# Mutating an antibody against a Flavobacteriaceae DUF4440 protein

The surface covered by our antibody combined one side of a helix with a neighbouring stretch of β-sheet, offering a mix of hydrophobic side chains, polar groups and exposed backbone. It belonged to a DUF4440 domain-containing protein from a Flavobacteriaceae bacterium. All structures and effects on binding here came from computation, with nothing measured at the bench.

The target sequence: MFQSQFIFLFILFGLQMQAQTFQKDSLALVSVLQAQEKAWNAYDIDTFMEGYWKSPNLVFCGSGGPVYGWNATKKRYKQAYDNQEKMGKLQFTILNVHALTNNVMQLIGRFQLSRKPKNTSGYFTLLWKRIDGEWKIVSDHTSASS

The starting antibody Fv: VH: QVQLTESGPGLVAPSQSLSITCTVSGFSLGNFPVHWVRQPPGKGLEWLVVILGGGLTSYNSALKSRLSISKDNSKSQVFLKMNSLQTDDTAMYYCARLDFDEYWGQGTTLTVSS VL: DIELTQSPATLSVTPGDSVSLSCRASQSVSSRLHWYQQKSHESPRLLIKYASTLESGIPSRFSGSGSGTDFTLSINSVETEDFGMYFCQQNSLLTYTFGGGTKLEIK

Here is the predicted structure of the unmutated complex.
């Protein structure tokens, strides 16, 4: 029924489609991060929070330990960054993107927050899920450098 | 110390292909993006391509059909290939790390001439 | 791709003068606009990142301003080591663009 040549051609086509999907999904994650950066730099934490999964199951973990849920995470951001001087100017750098499954991706990045008297920088790991056709951050672990 | 060092053929005939190598030290290629940028003599800088730590690539759209980038993390090397060289591809070619802390190689000159 | 247009192409000044260099983007880049200096026979050197943030080790006579499409690099009281080329650069969606440059030369 199947000839080796036809099976080989289907495998090669499937591998090519997977590579195109990885590139497309990776760029979609980058696009979400750029929208977050733009929102932060417009001092718009509400729009910044749209990149995150709106769920009680969202996990954000910084130096103060884990925060569970979208509402609690937004509250922490608004409390920690309650004026424009504290918010400063945010720049992301994306270092790695890996597909864990068709619907789950991991991203490693670096942030710099330019503000007086001292810039803050650090690294983050983001776990992403495709939820209702959109990529959302479901877990965020962020640490600051000195 | 973070360092990037370019090496290439120096002189290449038109219609041939360029292959240049960026050798890095002081950081892991699996963790940071590396860029290629060129500068024709007496002219400005032209960004060519980036490869991210995980392998995601993005190309200058005007040159994408002639460019490819790859790397070997175990050798700490990034490779730039450019096909169908013409005399206006004559330039200094730099590899660079362009994040919050900027690092440039010293560049390698490519001359495309008969 | 986003184009960056720098003006003037050449600026001839005497040390001690104050100058402004212009960079205009073909579409908004928000604040993701950076400034580089390049001296003869050297690699480019970052001066200003994110429109207005001075890079560590860069003298305070350099400053940057602007957002969206119009950006300015200012040098207050030009010194002899400041002569050279100046480039603006943006990065958006992993795509970098450099401006054509402004040559700052001694009058």
């Amino acid at each position: 029924m199947f000839q080796s040549q036809f099976i080989f051609l289907f495998i090669l086509f499937g591998l090519q489609m997977q590579a195109q999907t990885f590139q497309k999904d990776s760029l979609a994650l980058v696009s979400v991060l750029q929208a977050q950066e733009k929102a932060w730099n417009a001092y718009d934490i509400d729009t910044f929070m749209e990149g995150y999964w709106k769920s009680p199951n969202l996990v954000f973990c910084g130096s103060g330990g884990p925060v569970y849920g979208w509402n609690a995470t937004k509250k922490r951001y608004k409390q920690a960054y309650d004026n424009q001087e504290k918010m400063g100017k945010l720049q992301f750098t994306i270092l790695n993107v890996h597909a864990l499954t068709n619907n789950v991706m991991q991203l490693i990045g670096r942030f710099q927050l330019s503000r007086k008297p001292k810039n803050t920088s650090g690294y983050f790991t983001l776990l992403w899920k495709r939820i209702d056709g959109e990529w959302k951050i479901v877990s965020d672990h962020t640490s600051a450098s000195s | 110390q973070v360092q990037l060092t370019e090496s290439g053929p120096g002189l290449v005939a038109p219609s041939q292909s360029l292959s240049i190598t960026c050798t890095v030290s002081g950081f892991s290629l699996g963790n940071f993006p590396v860029h290629w940028v060129r500068q024709p003599p007496g002219k400005g800088l032209e960004w060519l391509v980036v490869i991210l730590g995980g392998g995601l690539t993005s190309y200058n759209s005007a040159l994408k059909s002639r460019l490819s980038i790859s790397k070997d993390n175990s050798k700490s090397q990034v490779f730039l290939k450019m096909n169908s060289l013409q005399t206006d591809d004559t330039a200094m070619y730099y590899c660079a790390r362009l994040d919050f802390d900027e690092y440039w190689g010293q560049g390698t000159t490519l001359t495309v001439s008969s | 791709d986003i184009e960056l247009t720098q003006s003037p192409a050449t600026l001839s000044v005497t040390p001690g003068d104050s100058v402004s260099l212009s960079c205009r983007a073909s579409q908004s880049v928000s604040s993701r606009l950076h400034w580089y200096q390049q001296k003869s026979h050297e690699s480019p050197r970052l001066l200003i990142k994110y429109a207005s943030t001075l890079e560590s080790g860069i003298p305070s006579r350099f400053s940057g301003s602007g957002s969206g499409t119009d950006f300015t690099l200012s040098i207050n009281s030009v010194e002899t080591e400041d002569f050279g080329m100046y480039f603006c650069q943006q990065n958006s969606l992993l795509t970098y663009t450099f401006g054509g440059g402004t040559k700052l030369e001694i009058k």

Residues are numbered sequentially along each chain, without a standard antibody scheme. At the outset, the heavy chain lay mainly against the target's strand around L95 and N96, while the light chain reached the helix at V30, Q34 and E37. Each variant was built on the best design so far, the working design, and compared with it.

## Heavy-chain G30N

We began in CDR-H1, where heavy-chain G30 made a backbone hydrogen bond to target N96, and the mutation put asparagine there. Predicted affinity increased, and G30N entered the working design.

The backbone bond remained, and heavy-chain L52 now packed against target L95. The new side chain made no contact of its own, so any benefit was probably indirect, perhaps a change in how the loops settled.

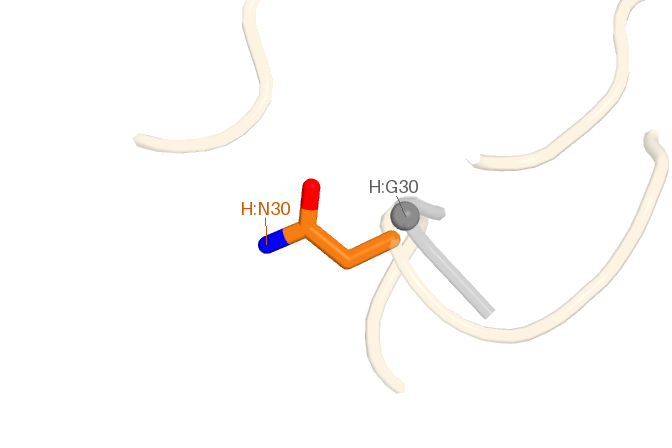
Heavy-chain G30N, with no target residue near enough to draw; close-ups show old side chains in gray, new ones in orange and target residues in blue. In every panel, a dashed line is a polar contact in that particular model; the text counts only contacts that most of the models share.

## Light-chain L93T

Over in CDR-L3, light-chain L93 rested on target S31 and hydrogen-bonded through its backbone to Q34. Replacing it with threonine left predicted affinity about the same, so leucine stayed.

Threonine only grazed target Q34, and contacts made by the heavy chain rearranged somewhat. Apparently the leucine's hold on the helix had been worth little.

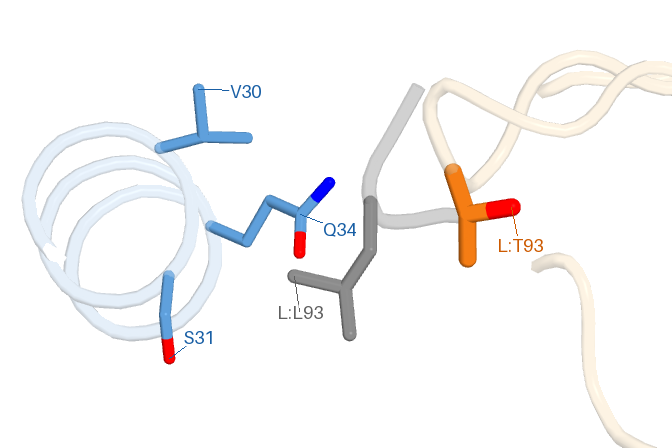
Light-chain L93T beside target V30, S31 and Q34.

## Light-chain L93E

The same leucine, lying against target S31 and Q34, next became glutamate. This was predicted to diminish binding, and the variant was dropped.

Like threonine, glutamate hardly reached target Q34, and heavy-chain L52 and L56 lost packing on target L95 and F22, respectively. Charge may explain the difference: a carboxylate is costly to shield from water without a partner, and the acidic target E37 lay nearby.

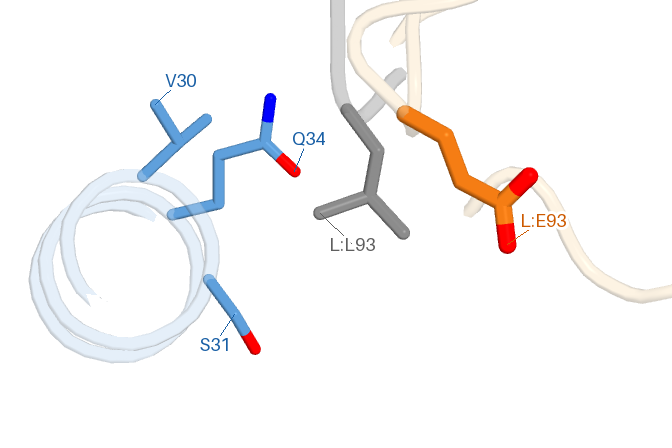
Light-chain L93E with target V30, S31 and Q34.

## Heavy-chain N30R, G54L and D99N

Here three mutations came together. Heavy-chain N30 and G54, the latter in CDR-H2, had both bonded to target N96 through their backbones, while D99 in CDR-H3 had leaned on target T93. Predicted affinity hardly moved, and none was kept.

Both backbone bonds survived, as bonds that need no particular side chain often do. The new leucine packed on target N96 and H98, but the asparagine largely let go of T93, and light-chain R32 lost its bond to the backbone of target F92. Gains and losses may have cancelled.

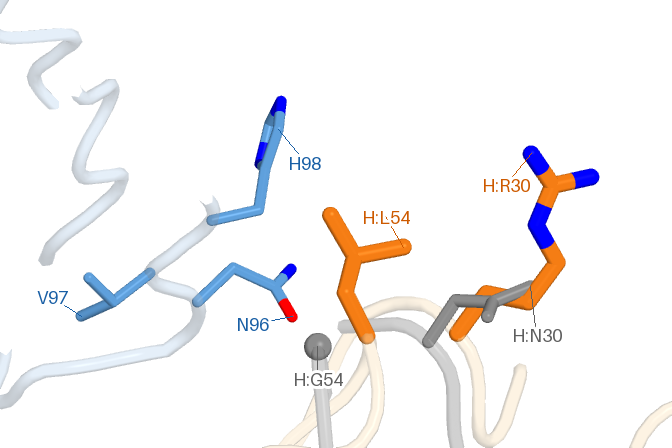
Heavy-chain G54L and N30R near target N96, V97 and H98.

## Heavy-chain F100S

Heavy-chain F100, in CDR-H3, spread across target Q91, R110, F111 and Q112. Exchanging it for serine had little effect on predicted binding, and the working design was unchanged.

Serine gave up that packing and hydrogen-bonded to target R110. On this largely polar patch, a small hydroxyl seemed to serve about as well as a ring.

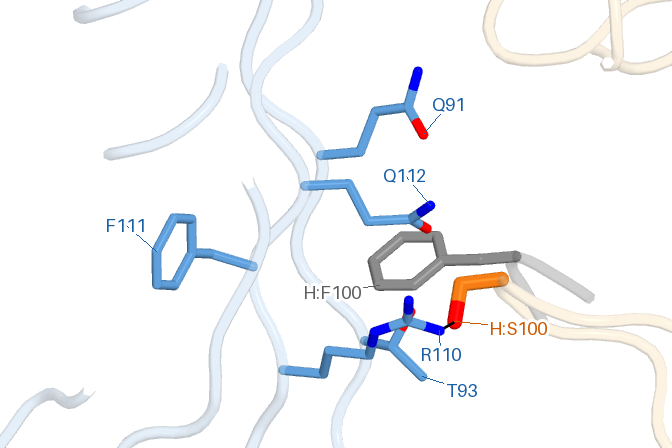
Heavy-chain F100S facing target Q91, T93, R110, F111 and Q112.

## Light-chain L93A

Back at light-chain L93, with its contacts to target S31 and Q34, the side chain was trimmed to alanine. Predicted affinity held steady, and the mutation was not adopted.

Alanine merely brushed target Q34, and nothing else changed. This was cleaner evidence that leucine contributed little here.

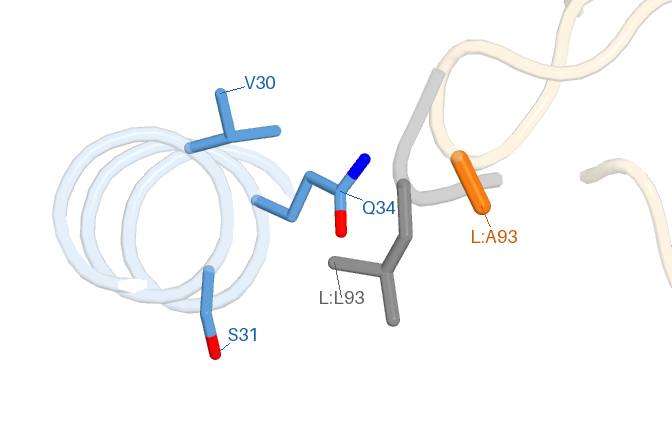
Light-chain L93A alongside target V30, S31 and Q34.

## Heavy-chain N31D, G54P and D99E

Before these mutations, heavy-chain N31 skimmed target L95, G54 bonded to N96, and D99 packed on T93. With all three in place, predicted affinity decreased, and they were discarded.

The antibody shifted. Proline met target F22 and H98, glutamate covered T93 and L95, and aspartate made only glancing contact. However, the bond from position 54 to target N96 disappeared, as did the backbone pairing of heavy-chain G53 with target L95. Proline restricts a loop and lacks an amide hydrogen, making it a plausible cause, though it was never tried alone.

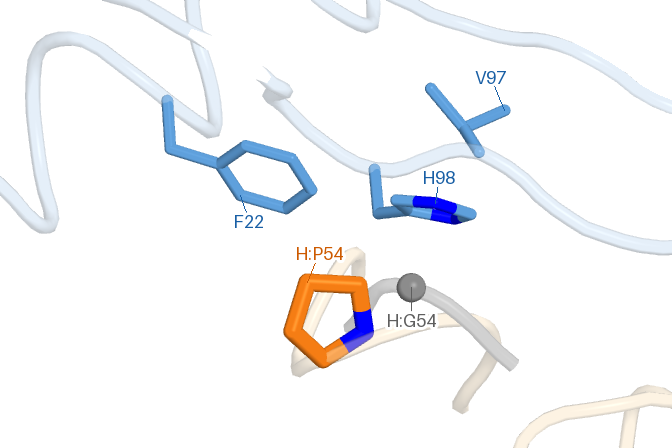
Heavy-chain G54P with target F22, V97 and H98, the old binder overlaid on the new pose.

## Heavy-chain F32W and G54H with light-chain R32Y

Heavy-chain F32, in CDR-H1, sat on target L95, and G54 bonded to N96. Light-chain R32, in CDR-L1, packed on target Q34, formed a salt bridge with E37 and bonded to the backbone of F92. The combination of tryptophan, histidine and tyrosine was predicted to diminish binding and was set aside.

Tryptophan added contact with target R110, histidine engaged N96 and H98, and tyrosine hydrogen-bonded to E37. But the salt bridge to E37 was gone, along with another between heavy-chain D101 and target R110 and the bond from light-chain L93 to target Q34. Those losses together may have outweighed the added packing.

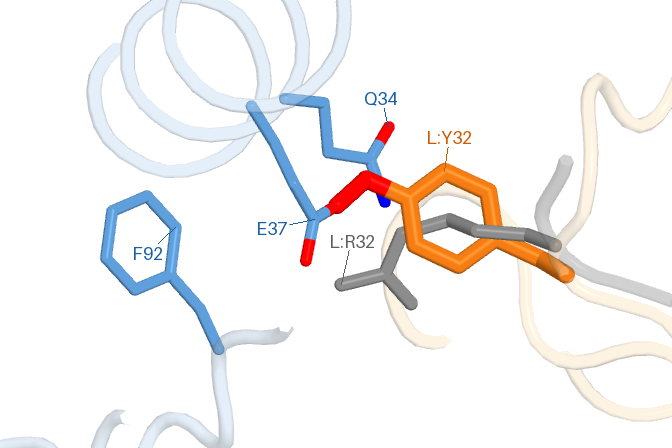
Light-chain R32Y beside target Q34, E37 and F92.

## Heavy-chain L56I with light-chain L93S and L94D

This variant replaced three leucines along the target's helix. Heavy-chain L56, in CDR-H2, had covered target F22, Q23 and S26; light-chain L93 had touched S31 and Q34; and light-chain L94 had rested on V30. Predicted affinity decreased sharply, so all three leucines remained.

The complex could not be modelled reliably, leaving no new contacts to interpret. Aspartate against the hydrophobic target V30 was a reasonable suspect, but only that.

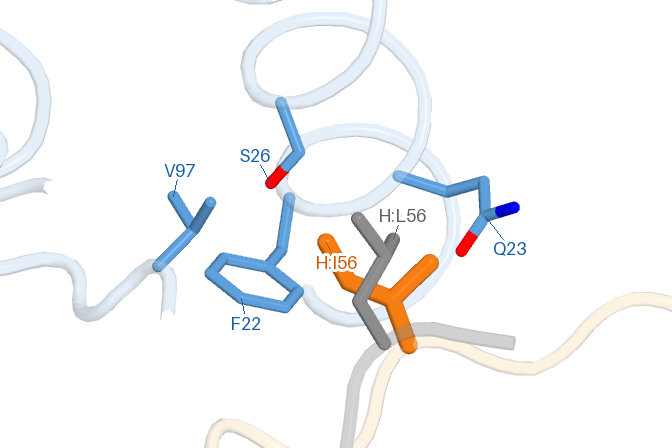
Heavy-chain L56I with target F22, Q23, S26 and V97.

## Heavy-chain N30L with light-chain R32I and K49Y

Heavy-chain N30 had its backbone bond to target N96, light-chain R32 held target Q34, E37 and F92, and light-chain K49, in the framework, lay just within reach of target Q91 and Q112. After the three mutations, predicted binding was much as before, and the working design stood.

Leucine preserved the backbone bond. Isoleucine lost the salt bridge, while tyrosine packed on target Q112 and hydrogen-bonded to N119. The bridge therefore seemed dispensable, at least when new contacts formed elsewhere.

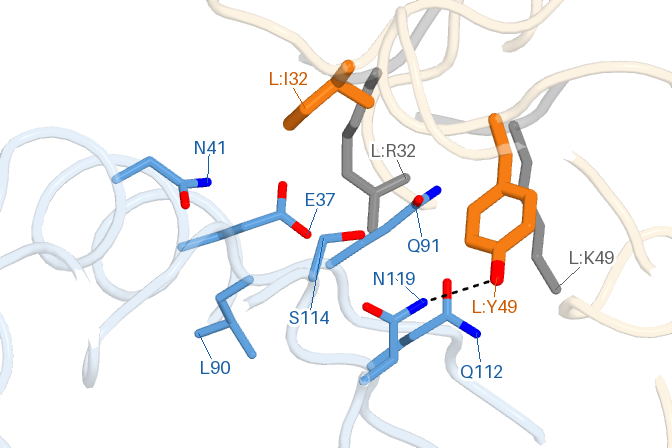
Light-chain R32I and K49Y with target E37, N41, L90, Q91, Q112, S114 and N119, the old binder overlaid on the new pose.

## Light-chain L93F

Light-chain L93, still against target S31 and Q34, now became phenylalanine. Predicted affinity increased, and L93F joined G30N in the working design.

The pose shifted, and the ring settled between the target's helix and strand, touching V30, L33, Q34, E37, F92 and I94. Heavy-chain N30, N31 and G53 gained backbone bonds to target H98, N96 and V97, respectively, although G54 lost its bond. The ring probably filled a largely hydrophobic groove that leucine, threonine and alanine had left unused, which would explain why those three had been interchangeable.

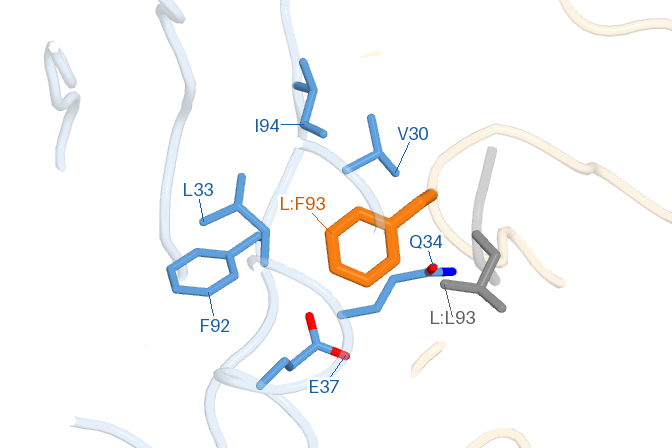
Light-chain L93F among target V30, L33, Q34, E37, F92 and I94, the old binder overlaid on the new pose.

## Heavy-chain L52I

In the new pose, heavy-chain L52 in CDR-H2 packed on target I94 and L95. Its isomer isoleucine made no appreciable difference to predicted affinity and was not retained.

Isoleucine touched the same residues, while backbone bonds from CDR-H1 reshuffled. The site seemed to accept either branching pattern.

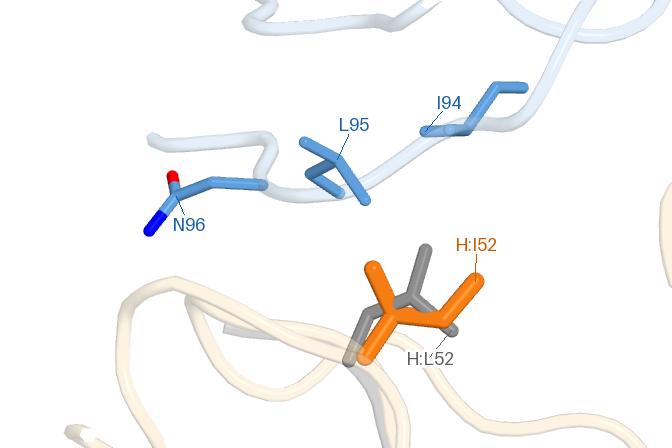
Heavy-chain L52I against target I94, L95 and N96.

## Heavy-chain G54H and L56T with light-chain F93K

Heavy-chain G54 now lay loosely near target F22 and N96 through H98, heavy-chain L56 packed on target Q23, S26 and L27, and light-chain F93 occupied the groove. Mutating all three was predicted to diminish binding greatly, and the variant went no further.

The antibody moved again. Histidine engaged target N96 and H98, and threonine met F22 and the backbone of V97, but lysine abandoned the groove for L27. Losing the buried ring was the likeliest cause, though the other mutations may have contributed.

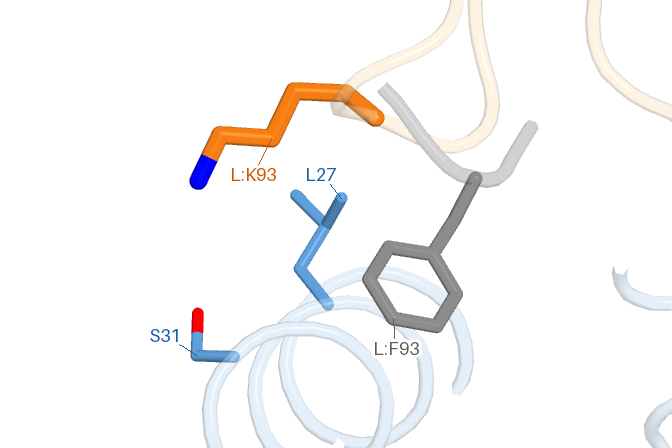
Light-chain F93K with target L27 and S31, the old binder overlaid on the new pose.

## Heavy-chain L52F with light-chain N91D and S92D

Heavy-chain L52 was packed on target I94 and L95. In CDR-L3, light-chain N91 had no stable contact, and S92 only grazed target Q34. Together, a phenylalanine and two aspartates were predicted to boost binding, and all were kept.

Heavy-chain F52 packed on target I94, light-chain D92 made a backbone bond to target Q34, and light-chain D91 remained out of contact. Elsewhere, light-chain Y50 and T53 gained hydrogen bonds to target T93 and Q112, respectively, and light-chain L94 reached target L27. The antibody may simply have seated better; no single mutation could be credited.

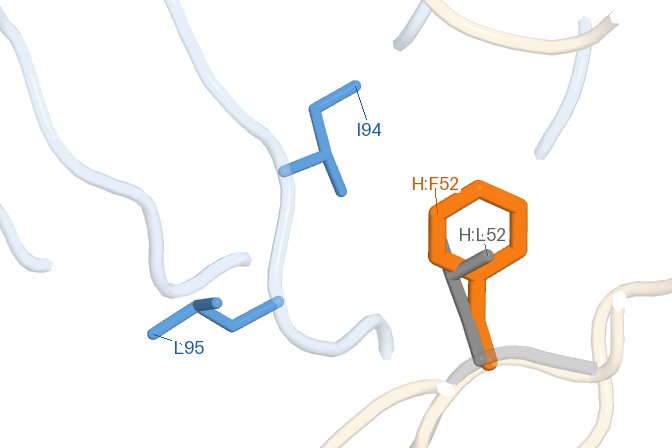
Heavy-chain L52F beside target I94 and L95.

## The resulting design

That variant was the best overall, carrying heavy-chain G30N and L52F with light-chain N91D, S92D and L93F. Its interface was modelled confidently, and its predicted binding was far stronger than the starting antibody's.

Its sequence: VH: QVQLTESGPGLVAPSQSLSITCTVSGFSLNNFPVHWVRQPPGKGLEWLVVIFGGGLTSYNSALKSRLSISKDNSKSQVFLKMNSLQTDDTAMYYCARLDFDEYWGQGTTLTVSS VL: DIELTQSPATLSVTPGDSVSLSCRASQSVSSRLHWYQQKSHESPRLLIKYASTLESGIPSRFSGSGSGTDFTLSINSVETEDFGMYFCQQDDFLTYTFGGGTKLEIK

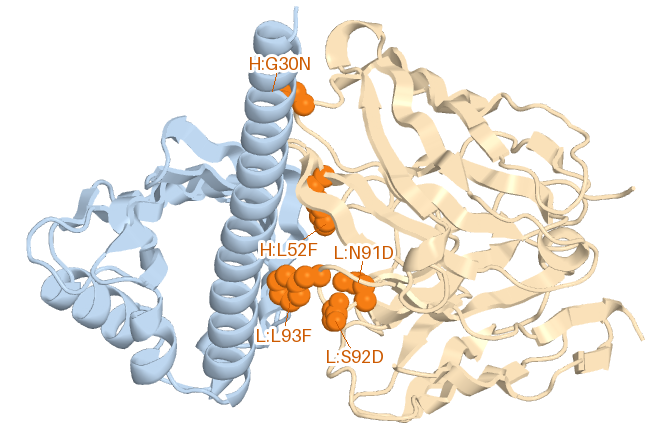
The whole final complex, with the target in pale blue, the binder in pale orange and the mutated side chains as orange spheres.

## What this target asked of a binder

The predictions most clearly favored an aromatic ring at light-chain 93, in the groove lined by target V30, L33, F92 and I94. Smaller uncharged residues there offered nothing over leucine, and charged ones appeared only in variants with lower predicted affinity.

Along the strand, the favored design bonded to target L95 through H98 using the backbones of heavy-chain N30, N31 and G53, with heavy-chain F32, P33 and F52 supplying hydrophobic cover for target I94 and L95. On the helix, it kept leucines at heavy-chain 56 and light-chain 94. The polar rim suited light-chain R32 opposite target E37, and light-chain Y50 and T53 as hydrogen-bond partners, while heavy-chain 100 accepted either a ring or a hydroxyl.

Beyond charge at light-chain 93, the predictions argued for caution with proline at heavy-chain 54 and with replacing those helix-facing leucines, although both warnings rested on combined mutations.